# Changing a minibinder against an IrrE N-terminal-like domain

The starting design is a 64-residue minibinder that rests two helices against an IrrE N-terminal-like domain-containing protein from Rhodanobacteraceae.

Target: MASGLRNSFRCDPEKAFPLYQYLELELPKVWPDFYLGSKGLDEMGDDHGWTFPDKAEIWLREDVYDGLRTDRGRDRFTAAHELGHLVLHGCPLARSRRPSGELPLFRDSEWQADNFAGEFLMPVEVVRKFPDPWTLAAECVVSEQAASVRINELRRERFI

Starting design: EEEEEEEEEIRQYSLKVLANIKYRAWKEYEKAKGIKDEEEREEYREWAKEEMENIEDFIEKLES

Predicted complex (target, then binder):
């Protein structure tokens, strides 16, 4: 049966996660307060995204929003990064913690959000199937650099 | 009907990914045993526990 190759969106690791649809259409159905919006360059300047955990809001600079909608890998990663802030940094205690004085990555909120985005867009089972940065980037619709970082992290931790 | 199947697939996929992220946070909690400095060890454990709780809260929203 030819449908066995395409019988499920998520059972086909060769399909990129539909992040725009997820954030714009699916997430609001189960989380009514959640909102994804865009703002102009003159409002956001050099900031690609803003996350307001207390309001359940993500705002993307309009060029980033358009890139997410049109499946540009950089912009998809930025949106997933902001989702990471929303999910991981909505708890006040998490944001009030300070690093020990060294630079442990687990306390760097930007690292945490990047790690979340990598795990969300490039799940371990997909990386195992495509452990080549070029191929993984194409399959997950992310930059080759993001794919390379993810592969290296998973190898270091022996998940692949 | 077909749209409902796609919605369920997207939701289930996101739940699977989030479960993996939560599992990795648990692994980080376990790694804290190797941290020599007591204050750093407790901060690391607190972070990992908070991350697991935050992920679980999000999973619960998706399952509601």
């Amino acid at each position: 049966m030819a449908s066995g190759l395409r019988n499920s969106f998520r059972c086909d690791p060769e399909k990129a996660f539909p992040l725009y649809q997820y954030l714009e259409l699916e997430l609001p159905k189960v989380w009514p307060d959640f909102y994804l919006g865009s703002k102009g360059l003159d409002e956001m300047g050099d900031d690609h995204g803003w996350t307001f955990p207390d309001k359940a809001e993500i705002w993307l600079r309009e060029d980033v929003y358009d890139g997410l909608r049109t499946d540009r890998g950089r912009d998809r990663f930025t949106a997933a990064h902001e989702l990471g802030h929303l999910v991981l940094h909505g708890c006040p205690l998490a944001r009030s913690r300070r690093p020990s004085g060294e630079l442990p990555l687990f306390r760097d909120s930007e690292w945490q959000a990047d790690n979340f985005a990598g795990e969300f867009l490039m799940p371990v089972e997909v990386v195992r199937k495509f452990p080549d940065p070029w191929t993984l980037a194409a399959e997950c619709v992310v930059s080759e650099q993001a794919a390379s970082v993810r592969i290296n992290e998973l190898r270091r931790e022996r998940f692949i | 009907e077909e749209e409902e199947e796609e919605e369920e697939e997207i939701r289930q996929y996101s739940l699977k990914v989030l479960a993996n992220i939560k599992y990795r946070a648990w692994k980080e909690y376990e790694k804290a045993k190797g941290i020599k400095d007591e204050e750093e060890r407790e901060e690391y454990r607190e972070w990992a526990k908070e991350e697991m709780e935050n992920i679980e809260d999000f999973i619960e929203k998706l399952e509601s």

The first helix runs past the target's Phe17, Tyr22, Phe116 and Phe120, with salt bridges to Lys29, Glu119, Glu125 and Glu157. The second lies against the target's Trp31, Leu88 and Phe106. All structures and outcomes here come from computation, and no affinity has been measured.

Each candidate is made from, and compared with, the best design so far, called the incumbent. Changed residues always belong to the binder, and the residues they touch to the target.

## Serine in place of Glu51, valine in place of Ile55

Q: Both original residues, in the second helix, pack against Leu88. What do smaller side chains do?

A: Predicted binding is about the same, so the starting design stays. Ser51 has no stable contact and Val55 only grazes Val87 and Leu88, suggesting that neither original contact is essential.

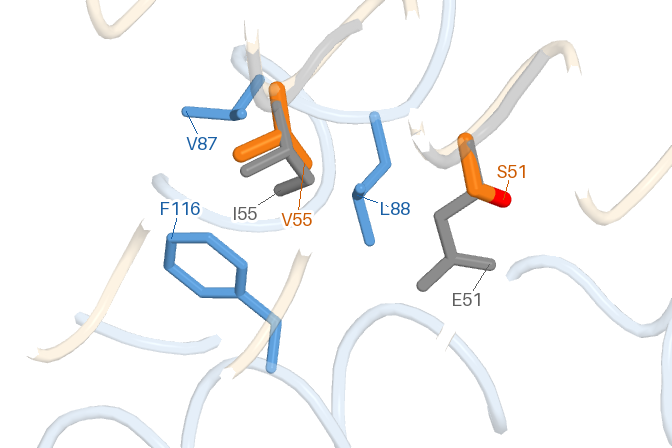
Ser51 and Val55 near target Val87, Leu88 and Phe116; close-ups show old side chains gray, new ones orange and target residues blue. Only one of the repeated predictions is pictured each time, with dashes for its possible hydrogen bonds; the text follows the consensus of the predictions, so the two can differ.

## Glutamate in place of Ile10, aspartate in place of Gln12

Q: In the first helix, Ile10 packs on Phe17, Pro18 and Tyr22, while Gln12 has no lasting contact. How do two acids fare?

A: The candidate is predicted to bind more weakly. Asp12 stays unengaged, and Glu10 keeps only Pro18 while sitting near Glu26. Lost hydrophobic packing and like-charge repulsion are plausible causes.

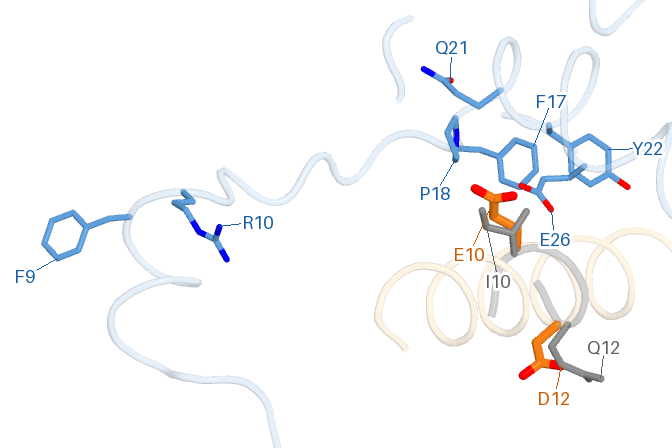
Glu10 and Asp12, with target Phe17, Pro18, Tyr22 and Glu26.

## Methionine in place of Ile10, arginine in place of Trp47

Q: Ile10 touches Phe17, Pro18 and Tyr22; Trp47, in the second helix, touches Phe106, Arg107 and Gln112. What follows from replacing both?

A: This candidate is predicted to bind more tightly and becomes the incumbent. Met10 keeps isoleucine's partners and adds Gln21 and Glu26, while Arg47 makes no steady contact. The binder's Tyr13 gains a hydrogen bond to the backbone of target Phe120. Methionine's flexible reach may help, though neither change is tested alone.

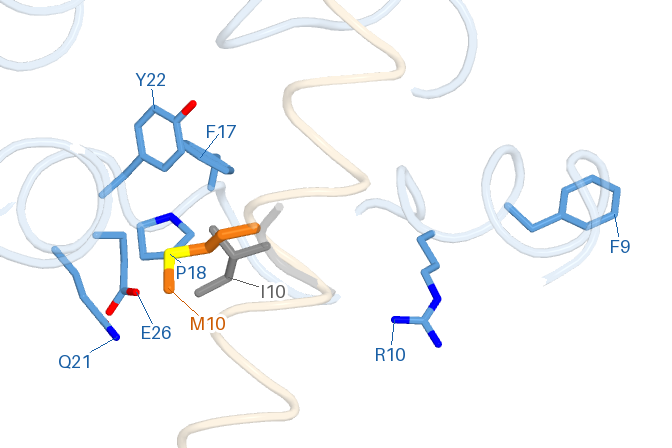
Met10 among target Phe17, Pro18, Gln21, Tyr22 and Glu26.

## Serine in place of Val17, histidine in place of Arg47

Q: Val17, in the first helix, packs on Glu119 and Phe120, and Arg47 has no regular partner. Does the prediction move?

A: Hardly, and the incumbent stays. Ser17 still touches Phe120, and His47 brushes Phe106 and Gln112. Both positions appear to allow some variety.

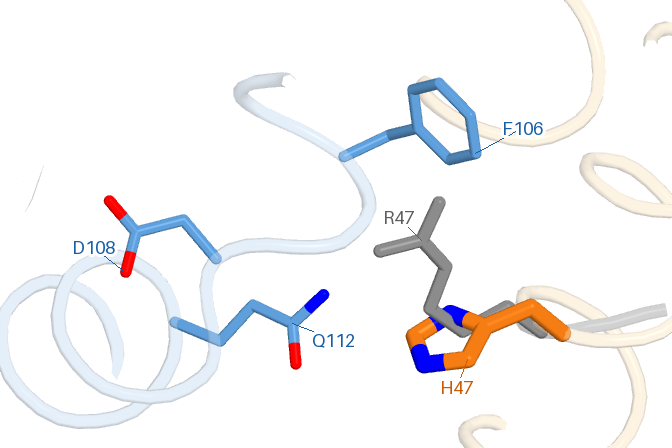
His47 near target Phe106, Asp108 and Gln112.

## Lysine in place of Glu7, histidine in place of Leu18

Q: In the first helix, Glu7 lies against Glu26 and forms a salt bridge with Lys29, while Leu18 packs on Phe116. What is the result?

A: The candidate is predicted to bind far worse, and no reliable pose emerges. Reversing a paired charge could be costly, as could putting a polar ring on a hydrophobic patch; the two cannot be separated.

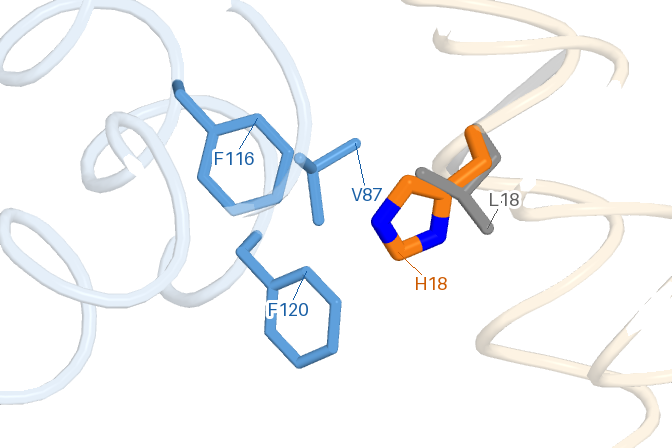
His18 laid onto the incumbent's pose, with target Val87, Phe116 and Phe120.

## Arginine in place of Ala48

Q: Ala48, in the second helix, makes no steady contact. What does a long, positive side chain do here?

A: With this change alone, the design is predicted to bind better, and it takes over as incumbent. Arg48 forms a salt bridge with Asp108, so the gain plausibly comes from reaching a surface that alanine cannot.

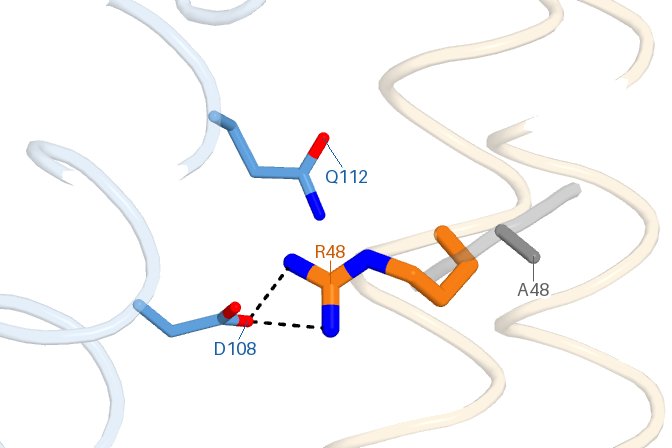
Arg48 beside target Asp108 and Gln112.

## Methionine in place of Ser14, tyrosine in place of Asn54

Q: Ser14, in the first helix, hydrogen-bonds to Tyr22 and packs on it and Phe120. Asn54, in the second, touches Leu88 and hydrogen-bonds to its backbone. How do larger residues fare?

A: The pair is predicted to bind much more weakly. Met14 keeps the packing, Tyr54 moves to Gly90 and Cys91, and both hydrogen bonds disappear. The binder's Leu18 also loses Phe116, hinting that the added bulk disturbs the fit.

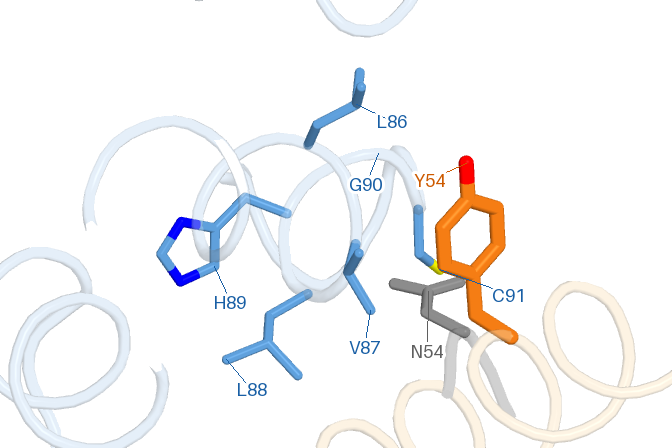
Tyr54 beside the target stretch from Leu86 to Cys91.

## Asparagine in place of Glu9, threonine in place of Phe58

Q: Glu9, in the first helix, touches the target's Phe9. Phe58, in the second, packs on Leu27, Trp31 and Val87. What happens?

A: The candidate is predicted to bind far worse and has no dependable pose. Threonine is probably too small and polar to cover that hydrophobic patch, although Asn9 may contribute.

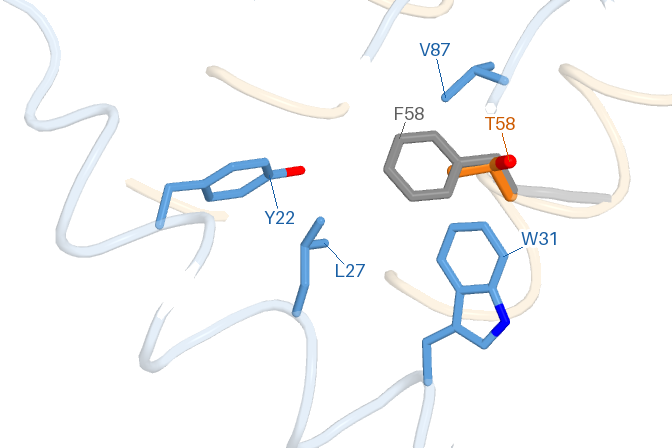
Thr58 laid onto the incumbent's pose, with target Leu27, Trp31 and Val87.

## Glutamine in place of Asn54

Q: Asn54 packs on Leu88 and hydrogen-bonds to its backbone. Does one extra methylene matter?

A: Predicted binding is essentially unchanged, and the incumbent remains. Gln54 keeps the packing without the hydrogen bond, which therefore seems dispensable.

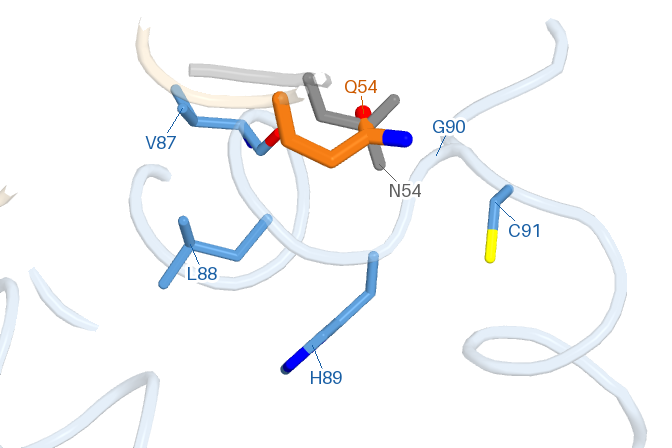
Gln54 near target Val87, Leu88 and His89.

## Lysine in place of Glu6, glutamate in place of Phe58

Q: Glu6, in the first helix, forms a salt bridge with Arg10, and Phe58 covers Leu27, Trp31 and Val87. What do these changes bring?

A: The design is predicted to bind much worse, with no trustworthy pose. Lys6 would face a like charge, and Glu58 would put an acid on hydrophobic side chains. Two large setbacks involving Phe58 suggest that its ring matters.

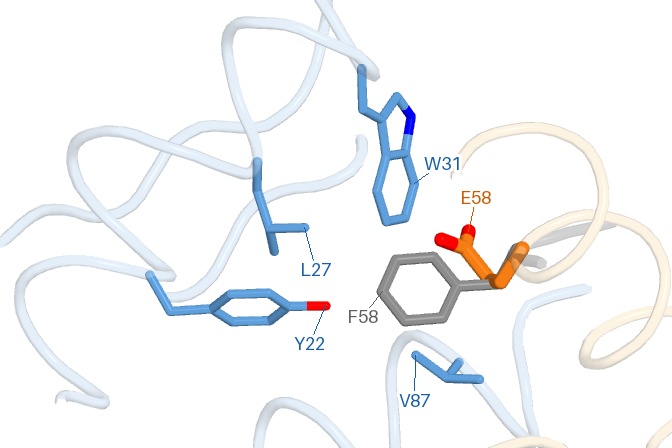
Glu58 laid onto the incumbent's pose, with target Leu27, Trp31 and Val87.

## Glutamine in place of Glu6, arginine in place of Glu43

Q: Glu6 pairs with Arg10, and Glu43, in the second helix, with Arg98. What is the effect of replacing both acids?

A: The prediction holds level, leaving the incumbent in place. Gln6 only skims Arg10 and Gln21, and Arg43 finds no stable partner. These salt bridges apparently add little, perhaps because water competes for them.

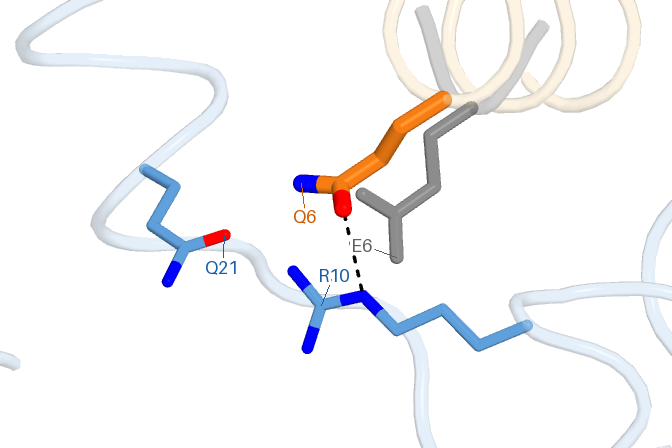
Gln6 near target Arg10 and Gln21.

## Arginine in place of Glu9, glycine in place of Ser14

Q: Glu9 rests on the target's Phe9, while Ser14 hydrogen-bonds to Tyr22 and touches Phe120. How does this candidate compare?

A: It is predicted to bind far more weakly. Neither new residue keeps a steady contact. Glycine removes the hydroxyl and tends to destabilize helices, while Arg9 brings positive charge near target Arg10; either might hurt.

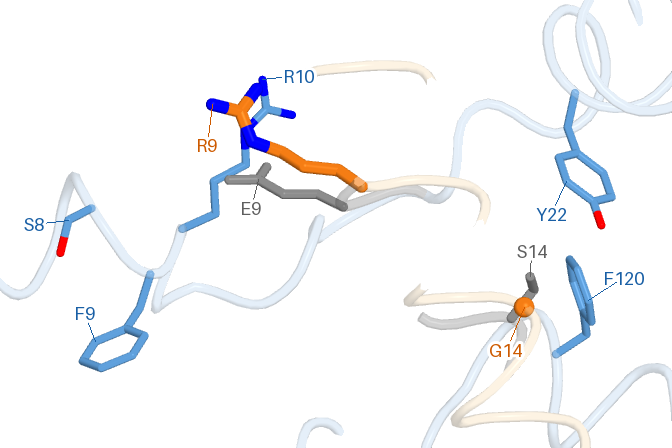
Arg9 and Gly14, with target Phe9, Arg10, Tyr22 and Phe120.

## Leucine in place of Arg48, glutamine in place of Glu50

Q: In the second helix, Arg48 pairs with Asp108, and Glu50 has no lasting contact. What comes of removing both charges?

A: Predicted binding stays about level, and the incumbent keeps Arg48. Leu48 lightly touches Gln112, and Gln50 remains unengaged. The earlier gain may thus reflect a longer side chain as much as the salt bridge, unless Gln50 compensates.

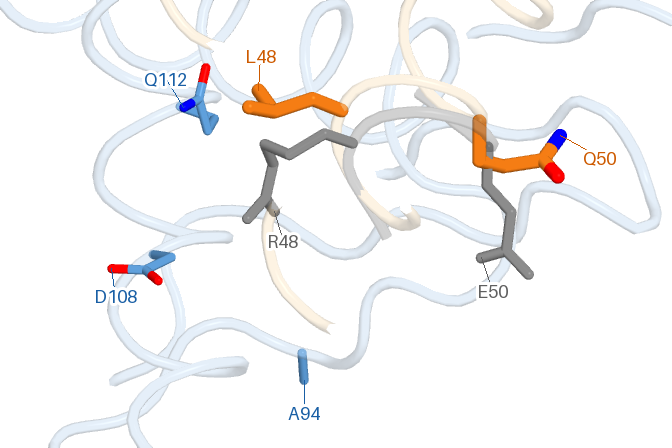
Leu48 and Gln50, with target Ala94, Asp108 and Gln112.

## Glutamate in place of Ser14, aspartate in place of Glu51

Q: Ser14 sits against Tyr22 and Phe120, hydrogen-bonding to the former, and Glu51 packs on Leu88. What is the outcome?

A: The candidate is predicted to bind far worse. Glu14 retains the Tyr22 hydrogen bond but loses Phe120, and Asp51 trades Leu88 for a hydrogen bond to Gln112. A charge between aromatic rings may be costly even when hydrogen-bonded, though Asp51 could share responsibility.

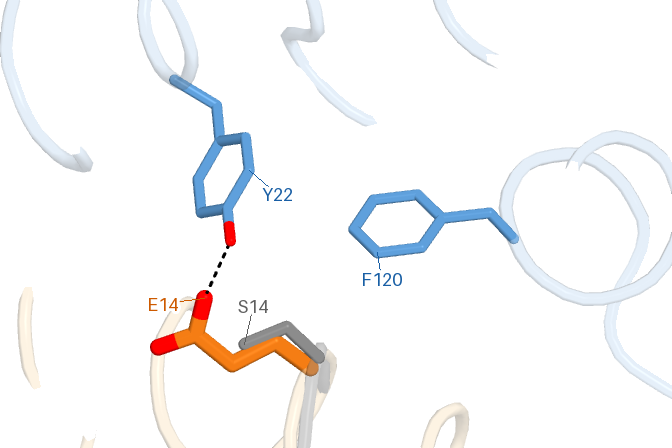
Glu14 beside target Tyr22 and Phe120.

## Arginine in place of Glu6, isoleucine in place of Lys61

Q: Glu6 pairs with Arg10, and Lys61, late in the second helix, lies on Trp31. How does the prediction respond?

A: It shows no real difference, so the incumbent stands. Arg6 just grazes Gln21, while Ile61 packs on Val30 and Trp31. A positive charge seems tolerable at position 6, which points to Glu58 as the main problem when it accompanied Lys6.

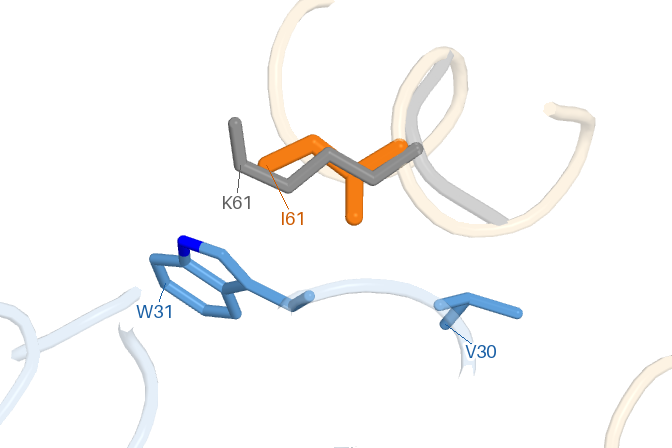
Ile61 against target Val30 and Trp31.

## Tyrosine in place of Glu51

Q: Glu51 packs on Leu88. What does an aromatic ring do there?

A: The design is predicted to bind worse, even though Tyr51 touches Leu88, His89 and Gln112. The contacts do not explain the loss; a bulky ring may simply fit this spot poorly.

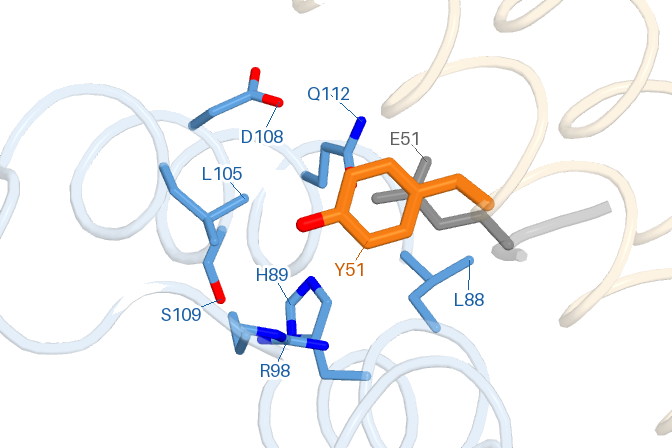
Tyr51 among target Leu88, His89 and Gln112.

## Phenylalanine in place of Ile21, serine in place of Asn54

Q: Ile21, in the first helix, packs on Phe116 and Glu119, and Asn54 touches Leu88 and bonds to its backbone. How does this pair fare?

A: It is predicted to bind much more weakly. Phe21 adds Leu88 and Asn115, while Ser54 keeps its packing without the hydrogen bond. Since glutamine loses that bond harmlessly, crowding by Phe21 is a reasonable but unproven explanation.

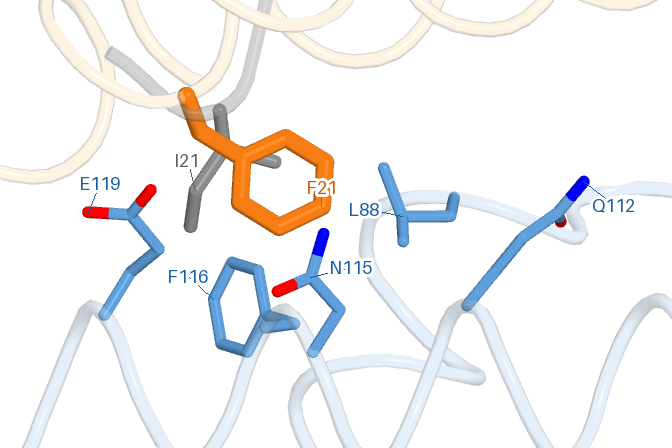
Phe21 among target Leu88, Asn115, Phe116 and Glu119.

## Arginine in place of Asn20, leucine in place of Ala25

Q: In the first helix, Asn20 only brushes Glu119, and Ala25 has no stable contact. What do longer side chains do?

A: The candidate is predicted to bind more tightly and becomes the incumbent. Arg20 forms a salt bridge with Glu119, and Leu25 lightly touches Leu88 and Gln112. Charge pairing, extra nonpolar cover or both may account for the gain.

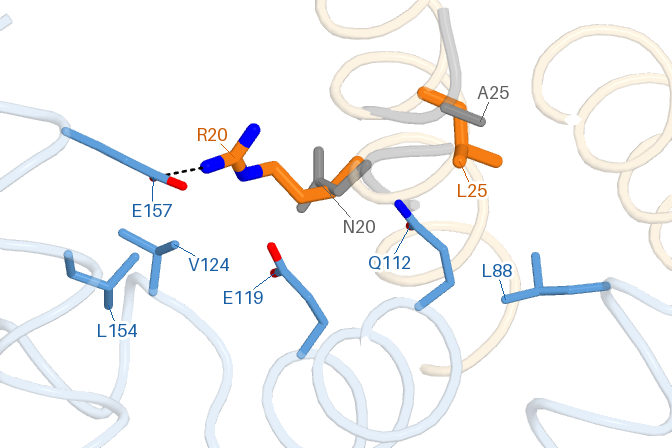
Arg20 and Leu25, with target Leu88, Gln112 and Glu119.

## Glycine in place of Glu2, arginine in place of Ser14

Q: Glu2, at the start of the first helix, has no steady partner. Ser14 hydrogen-bonds to Tyr22 and packs on Phe120. What happens?

A: The design is predicted to bind far worse. Gly2 stays unengaged, while Arg14 packs on Phe17 and Tyr22 but loses the hydrogen bond and Phe120. The binder's Glu7 loses its salt bridge and Met10 loses Pro18, suggesting that arginine's bulk displaces the helix.

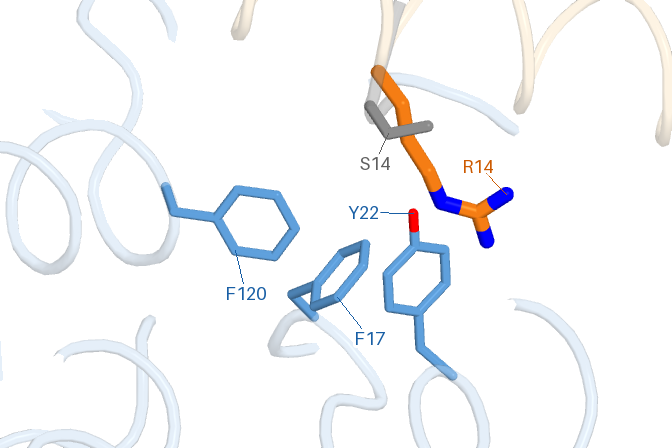
Arg14 among target Phe17, Tyr22 and Phe120.

## The resulting design

The best design carries Met10, Arg20, Leu25, Arg47 and Arg48. It is predicted to bind far better than the starting design, with a confidently modelled interface in which Arg47 now joins Arg48 in pairing with target Asp108.

Final design: EEEEEEEEEMRQYSLKVLARIKYRLWKEYEKAKGIKDEEEREEYRERRKEEMENIEDFIEKLES

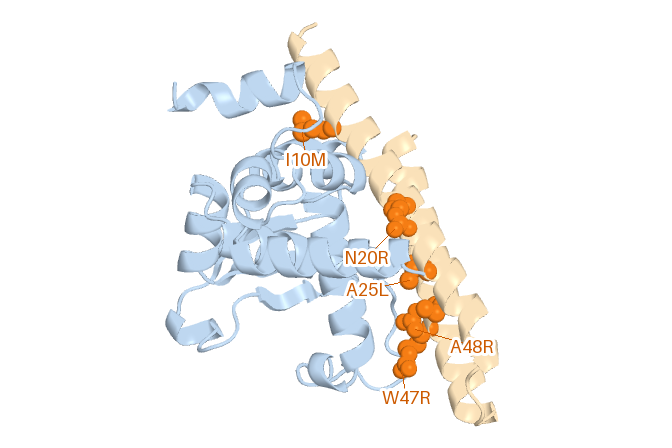
The final complex, with the target pale blue, the binder pale orange and side chains that differ from the start as orange spheres.

## What this target wants

The predictions favor hydrophobic cover at several sites: binder Met10 against target Phe17, Pro18 and Tyr22; binder Leu18 and Ile21 on target Phe116; and binder Phe58 across target Leu27, Trp31 and Val87. At binder position 14 they favor serine, small and able to hydrogen-bond to target Tyr22. Every candidate replacing it is predicted to bind far worse, although each carries a second change.

The favored design also sets binder Arg20 and Arg24 against target Glu119 and Arg48 against target Asp108, and keeps Glu7 paired with target Lys29. Binder positions 6, 17, 43, 47, 55 and 61 appear more forgiving.

The predictions argue against tyrosine at binder position 51 and, less directly, against acids at 10, 14 or 58, small polar residues at 58, histidine at 18 and phenylalanine at 21. They favor side chains that suit the local shape and chemistry over ones that merely touch more of the target.